Review of a minibinder against a Photinus pyralis S1 motif protein

The binder covered a loop-rich surface of the S1 motif domain-containing protein from Photinus pyralis, where hydrophobic side chains lay among acidic and basic ones.

Target: MDFNRILNKINAAGIGKERKLLKVHEMEVGKVYEIEKFKSIFNAYGRGIVCELTDHVAFFLPQRMAREINDETITQFNKLKMGVVLKQDIIDEGLPQIQLVPIETND

Starting binder, an 87-residue helical miniprotein: SEEEKIRKYLRQYYKLLKRFYKKGDFELMEDALQAAMQLMKGSAFEEDFNAIQQYVQQQQQQPQLSKDEALKKSVKFLIKILERKLQ

The predicted pose of the binder on its target:
């Protein structure tokens, strides 16, 4: 019996179910995904940023973007209506192009 | 199929990982490593995800290695996994 597995299961139940991960290959190019909340987290890769999207979905920002967004910036972003968009899918010459955009409230 | 779609994407990440590794572009290596691992998680490549995840953690636990040295070792390990699995 793995004590750590049991403990992790209990803690997950106490916190609730993790959000489903939206992967880049599942994104539609040009579609704006509304962000409900930005959160910083620490994982195996260090500090990262999670965008909590609608419908219980999460999207992890590329590390190159996360490195430019400190906790103060997260606080300001959480006061705004923001979205994330896949501008260009992965190609032989480069990684997927992800962009953060404001969501306008007029029309 | 979903597996065929993931294999296509992993081949593209494999090409980029090799390029970034050769050039020593640590920021892009980190991005590509993370993206490839997220693609593998919860897919037909789950066992390979677990292997690279464990390896990443092991390198990060080596206090004598800089962050960039640990990253480079992890990227090399993933490149070897992909060479085996995508051929």
């Amino acid at each position: 019996m793995d004590f750590n597995r049991i403990l992790n299961k209990i803690n997950a139940a106490g916190i609730g179910k993790e959000r489903k991960l939206l992967k880049v290959h599942e994104m539609e190019v040009g579609k704006v995904y509304e962000i409900e909340k930005f959160k910083s987290i620490f994982n195996a890769y260090g500090r990262g940023i999670v965008c909590e999207l609608t419908d219980h979905v999460a999207f992890f920002l590329p590390q190159r973007m996360a490195r430019e967004i400190n906790d103060e910036t997260i606080t300001q972003f959480n006061k705004l209506k923001m979205g994330v968009v896949l501008k260009q899918d992965i190609i032989d010459e480069g990684l997927p192009q992800i962009q953060l955009v404001p969501i306008e409230t007029n029309d | 199929s979903e597996e065929e779609k993931i294999r296509k994407y992993l081949r593209q990440y494999y090409k980029l990982l090799k390029r970034f590794y050769k050039k020593g572009d640590f920021e892009l290596m980190e991005d590509a490593l993370q993206a490839a691992m997220q693609l593998m998680k919860g897919s037909a490549f789950e066992e390979d995800f677990n292997a690279i995840q464990q390896y990443v953690q092991q390198q990060q636990q080596q206090p004598q290695l800089s962050k960039d040295e640990a990253l480079k070792k992890s990227v090399k390990f993933l490149i070897k996994i992909l060479e085996r699995k995508l051929q």

All structures and outcomes came from computational prediction, with nothing measured. Each mutant was built on and compared with the incumbent, the best design so far. Residues belong to the binder unless marked as the target's.

1. Q12→L + A35→M. In helix 1, Q12 had touched target I90 and hydrogen-bonded to its backbone; A35 in helix 2 had no steady partner. Predicted affinity improved, and this became the incumbent. L12 lay against target I90 and D92, and M35 reached target P62 and P96. Added hydrophobic burial probably helped, though neither mutation was isolated.

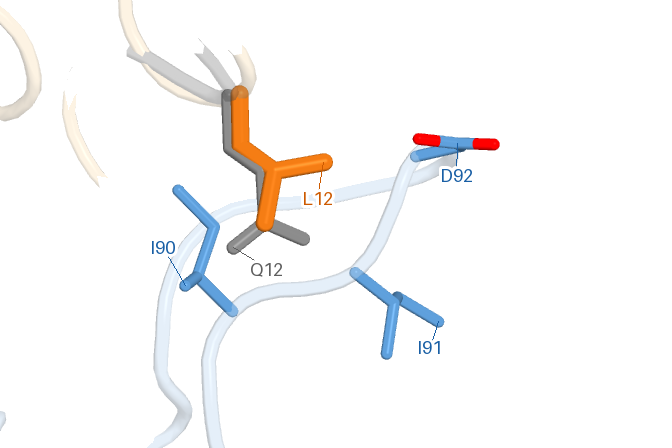
Q12→L beside target I90, I91 and D92, with the old side chain gray, the new orange and target residues blue. Only one of the repeated predictions is pictured each time, with dashes for its possible hydrogen bonds; the discussion ignores those that don't recur across predictions.

2. E27→D + L39→Y. These helix 2 residues had rested on target R67 and H25, respectively. Against the incumbent, the mutant ranked far lower for predicted binding. No reliable pose emerged, so the contacts offered no explanation.

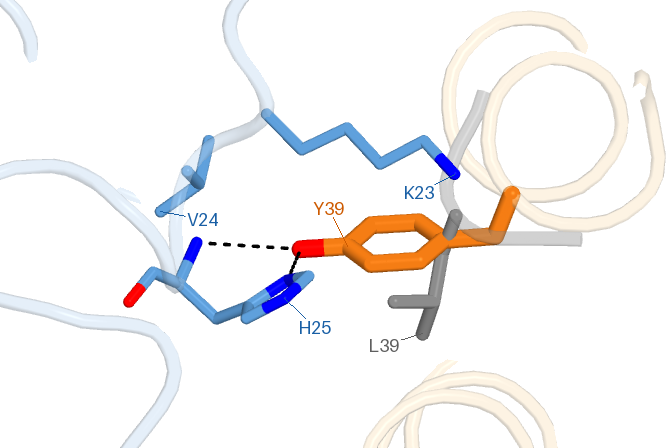
L39→Y beside target K23, V24 and H25.

3. E27→R. The glutamate had lain against target R67. The modelled outcome was a large loss. R27 still touched that arginine and made a backbone hydrogen bond, but brought two positive charges together, making repulsion the likely cause.

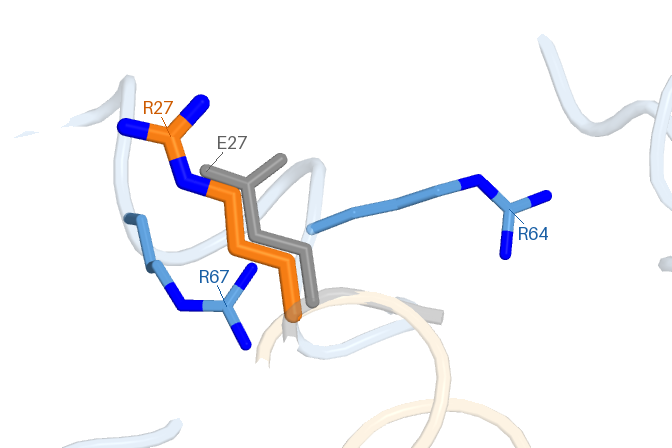
E27→R beside target R64 and R67.

4. E27→M + L28→K + A32→P. These helix 2 residues had touched target R67, R64 and L95, respectively. Predicted affinity worsened sharply. M27 only grazed target R67 and K28 had no steady partner. P32 kept target L95, but Y13 and F20 lost it. Removing an acid and putting proline in a helix were both plausible costs.

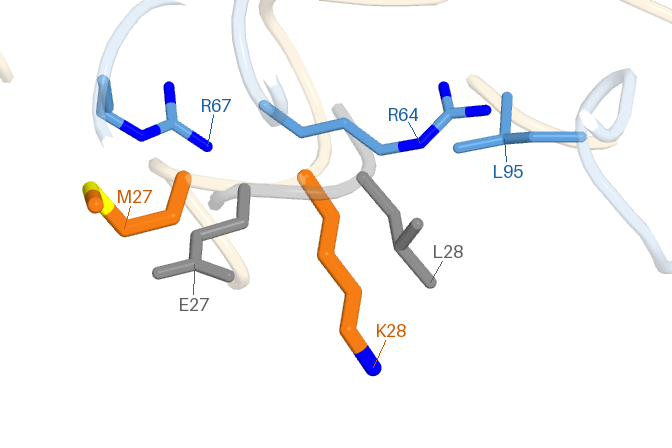
E27→M + L28→K near target R64, R67 and L95.

5. L16→D + L33→T + Q34→F. L16 in helix 1 had covered target I90, G94 and L95; in helix 2, L33 had touched target Y45 and Q34 had hydrogen-bonded to the backbone of target Q63. The mutant ranked far below the incumbent for computed binding. It could not be placed confidently. A charge facing a hydrophobic patch was one possible cause.

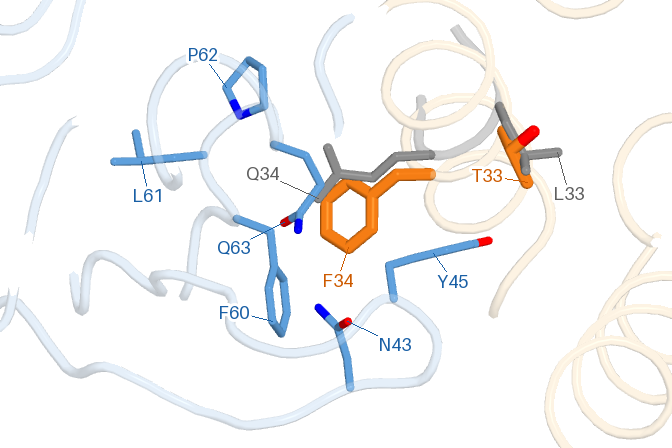
L33→T + Q34→F near target Y45, F60 and Q63.

6. R19→Y + F20→L. In helix 1, R19 had hydrogen-bonded to the backbone of target D92, and F20 had touched target L95. The predicted result was a heavy loss. The pose was uncertain, perhaps because two holds on one target loop changed together.

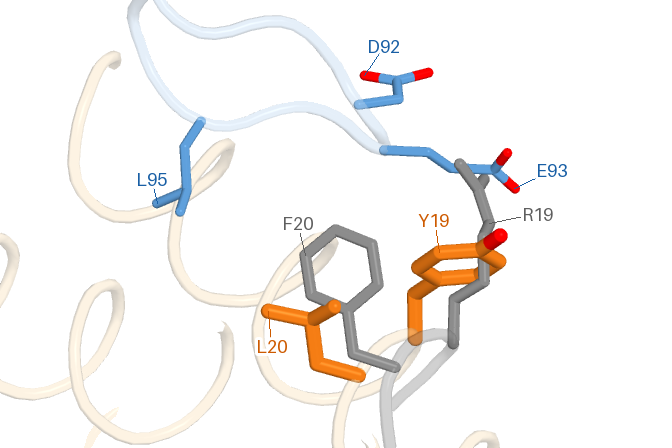
R19→Y + F20→L near target D92, E93 and L95.

7. L16→F + D31→Y + K41→L. L16 had covered target I90, G94 and L95. D31 in helix 2 had salt-bridged target R64 and hydrogen-bonded to the backbone of target Q63 and R64, while the backbone of loop residue K41 had bonded to target K23. Predicted affinity was about maintained, and the incumbent stayed. F16 added target E93, L41 kept the backbone bond, and Y31 lay against target P62, R64, L95 and P96, hydrogen-bonding to the last one's backbone. New packing may have offset the lost salt bridge.

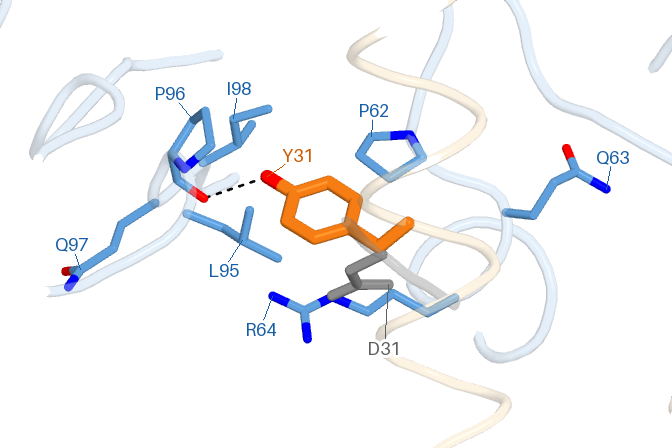
D31→Y among target P62, R64, L95 and P96.

8. Y13→F + L16→W + K41→M. Y13 in helix 1 had shared target I90 and L95 with L16, and K41 had bonded to target K23. The mutant ranked far lower for modelled binding. F13 touched target L95 and P96, W16 only target G94, and M41 added target L21. Neither aromatic reached target I90, possibly because tryptophan was too bulky to fit.

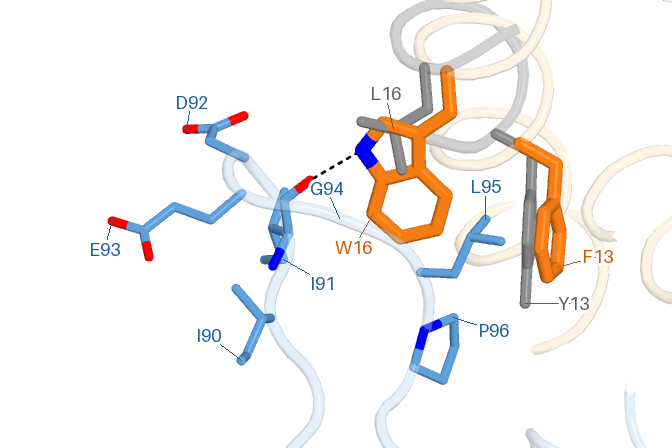
Y13→F + L16→W along target residues I90 to P96.

9. Q34→M + Q38→H. In helix 2, Q34 had bonded to the backbone of target Q63, and Q38 had touched target L21. The computed outcome was a wash, and neither mutation was kept. M34 rested on target Y45 and Q63, and H38 on target F60, apparently a fair exchange for the hydrogen bond.

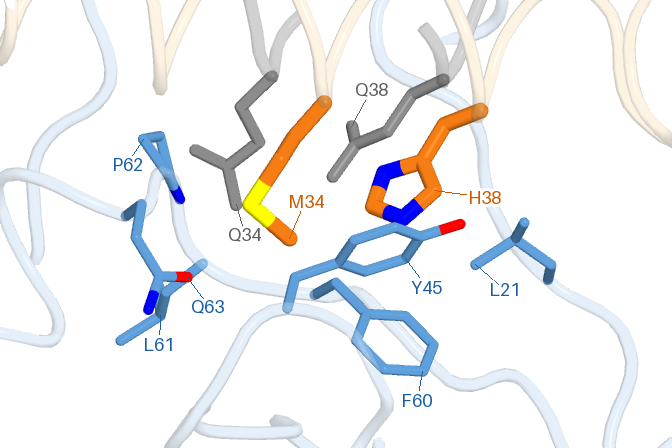
Q34→M + Q38→H near target L21, Y45, F60 and Q63.

10. E2→N + F20→L. E2 in helix 1 had grazed target H25, and F20 had touched target L95. Expected affinity fell steeply. N2 hydrogen-bonded to target H25, but L20 had no steady contact, and L16 and R19 lost loop contacts too. Leucine probably lacked the ring's reach.

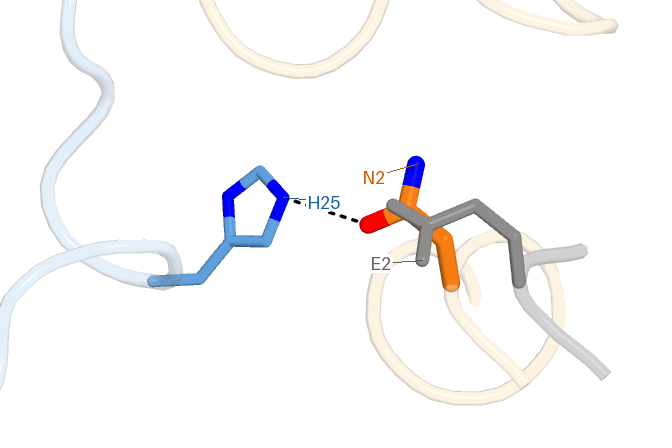
E2→N beside target H25.

11. R19→E. The arginine had bonded to the backbone of target D92. Against the incumbent, the mutant ranked far lower for predicted binding. E19 found no steady partner, while L12 lost target D92 and L16 lost target I90. Glutamate could not donate that hydrogen bond and was probably repelled by the acidic loop.

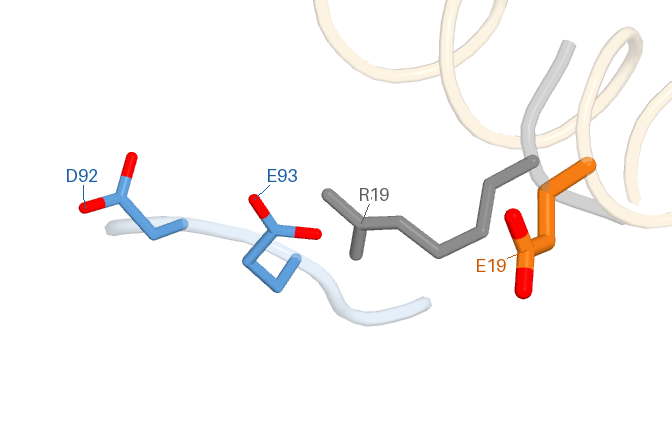
R19→E beside target D92 and E93.

12. Q34→Y + K41→R. These had hydrogen-bonded to target Q63 and K23, respectively. The predicted outcome was roughly even, leaving the incumbent in place. Y34 lay against target Y45 and Q63, again seemingly trading a bond for packing. R41 kept the backbone bond, which needed no particular side chain.

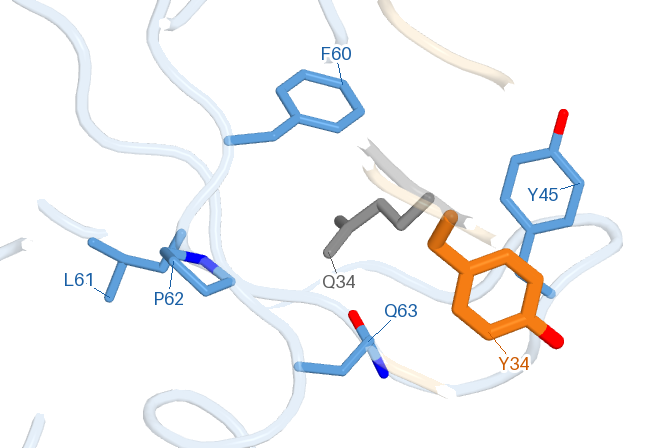
Q34→Y near target Y45 and Q63.

13. L28→S. The leucine had leaned on target R64. Predicted affinity improved, and the mutation was carried forward. S28 only brushed target L95, while Q34 gained contact with target Y45. A small polar residue may have suited this charged edge, but the contacts did not clearly explain the gain.

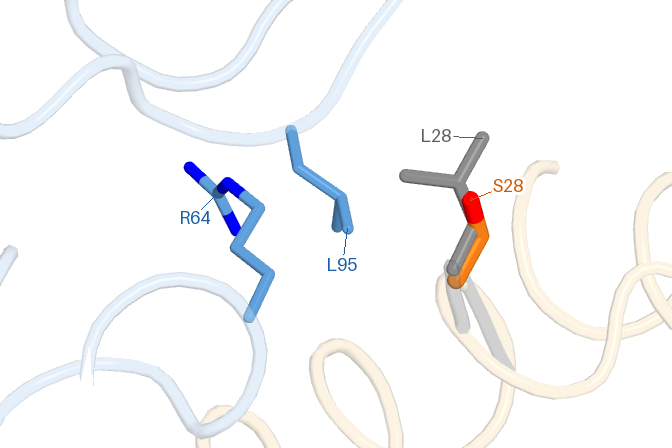
L28→S near target R64 and L95.

14. L39→K. The leucine had rested on target H25. The mutant ranked far below the new incumbent for computed binding. No dependable pose was found; a positive charge near target K23 may have been unfavorable.

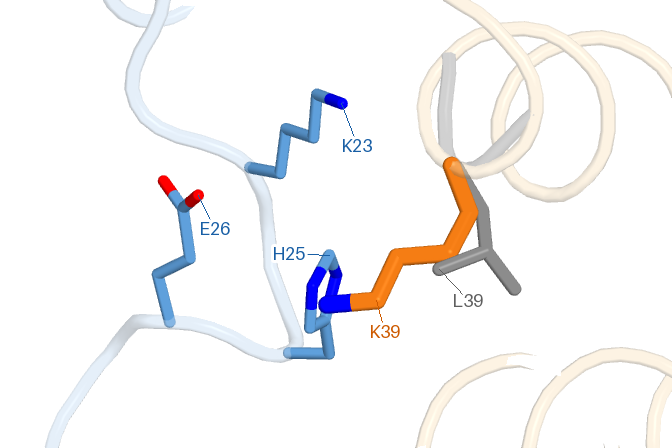
L39→K near target K23, H25 and E26, with the mutant laid onto the earlier design's pose.

15. L16→A + E27→D + L33→A. L16 had covered target I90, G94 and L95, E27 had touched and salt-bridged target R67, and L33 had met target Y45. The modelled outcome was a large loss. D27 kept the salt bridge, but A16 had no steady contact and A33 scarcely reached target Y45. Lost hydrophobic packing was the likeliest cost.

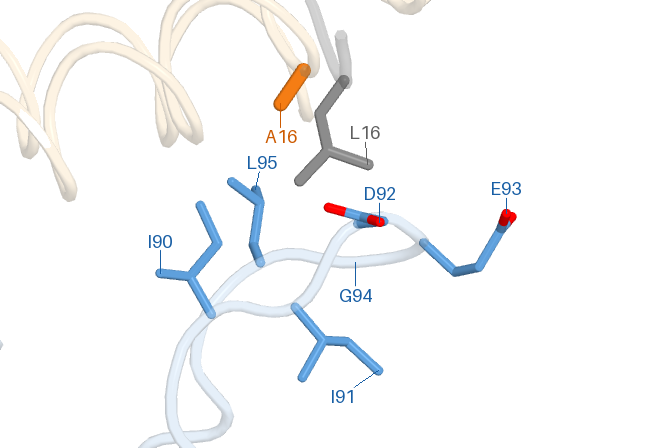
L16→A near target I90, G94 and L95.

16. K5→Q + R19→N. K5 in helix 1 had grazed target H25, and R19 had bonded to the backbone of target D92. Predicted affinity worsened. Neither replacement made steady contact. Asparagine was probably too short for the bond, though it lacked the negative charge of the costlier glutamate.

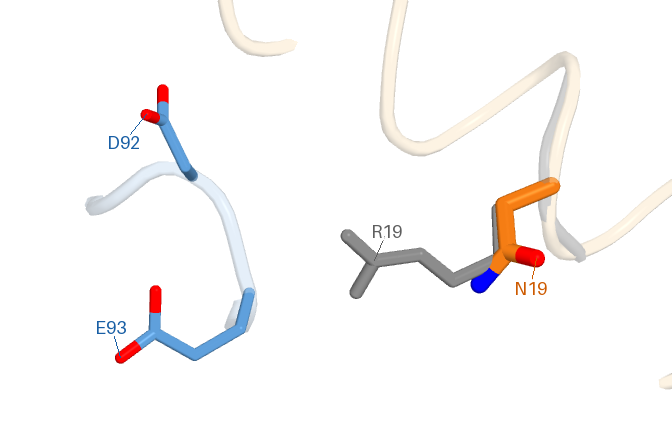
R19→N beside target D92 and E93.

17. L39→A + K41→I + Q60→R. L39 had touched target H25, K41 had bonded to target K23, and Q60 in helix 3 to the backbone of target A44. The mutant ranked higher for predicted binding and became the incumbent. A39 only skimmed target K23 and H25. I41 kept its backbone bond and reached target L7, while R60 lay against target Y45 and bonded to its backbone. Q38 gained target F3 and Q57 gained target Y45, which L33 and Q34 released. The wider footprint probably helped, but no single mutation could be credited.

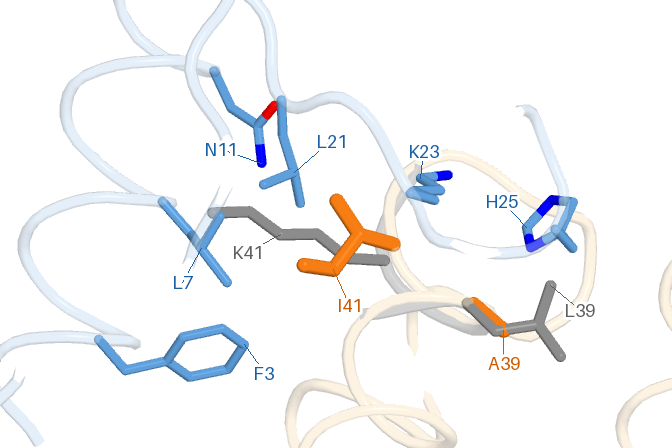
L39→A + K41→I near target L7, K23 and H25, with the old binder laid onto the new pose.

18. Q34→M + I41→A + R60→Q. Q34 had engaged target F3 and Q63, I41 target L7 and K23, and R60 target Y45. The computed outcome was a large loss. M34 met target Y45 and Q63, A41 kept only the backbone bond, and Q60 returned to target A44. The pose shifted, and helix 1 lost contacts with target D89, I90 and D92. Since M34 had been tolerated in mutant 9, the other two mutations were likelier causes.

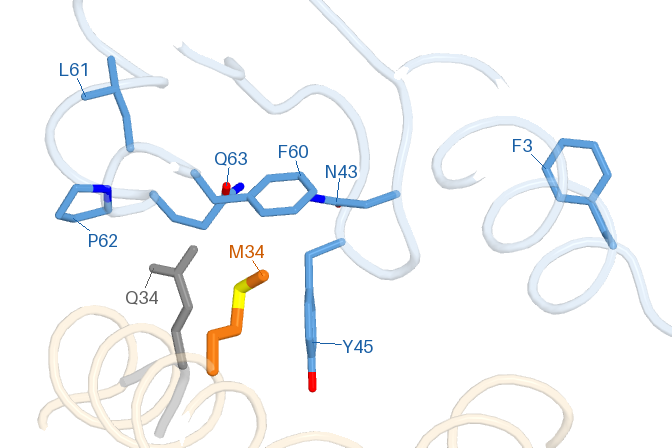
Q34→M near target F3, Y45 and Q63.

The best design was mutant 17, which ranked far above the start for predicted binding and had a confidently modelled interface. It carried Q12→L + L28→S + A35→M + L39→A + K41→I + Q60→R.

Final binder: SEEEKIRKYLRLYYKLLKRFYKKGDFESMEDALQMAMQAMIGSAFEEDFNAIQQYVQQQRQQPQLSKDEALKKSVKFLIKILERKLQ

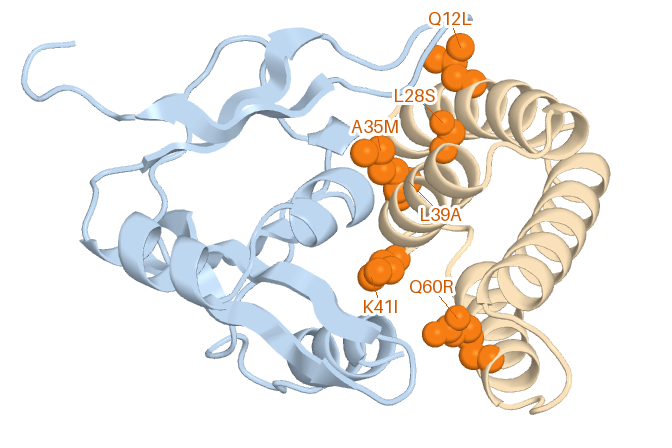
The final complex, with the target pale blue, the binder pale orange and side chains that differ from the start as orange spheres.

The predictions favored hydrophobic cover for target I90, L95, P96 and P62, supplied by binder L12, Y13, L16, F20 and M35. Around it they favored complementary charges: R19 reaching the backbone of the target's acidic loop, and E27, E30 and D31 facing target R64 and R67. Serine suited position 28, where it hydrogen-bonded to target R64 in the final model. A small A39, hydrophobic I41 and long, basic R60 were favored as a set, while position 34 tolerated methionine or tyrosine in earlier designs.

The clearest things to avoid were charge reversal at 19 or 27 and lysine at 39, each a large predicted loss alone. Leucine at 20, proline at 32, tyrosine at 39, and alanine, aspartate or tryptophan at 16 also looked unfavorable, though they appeared only alongside other mutations.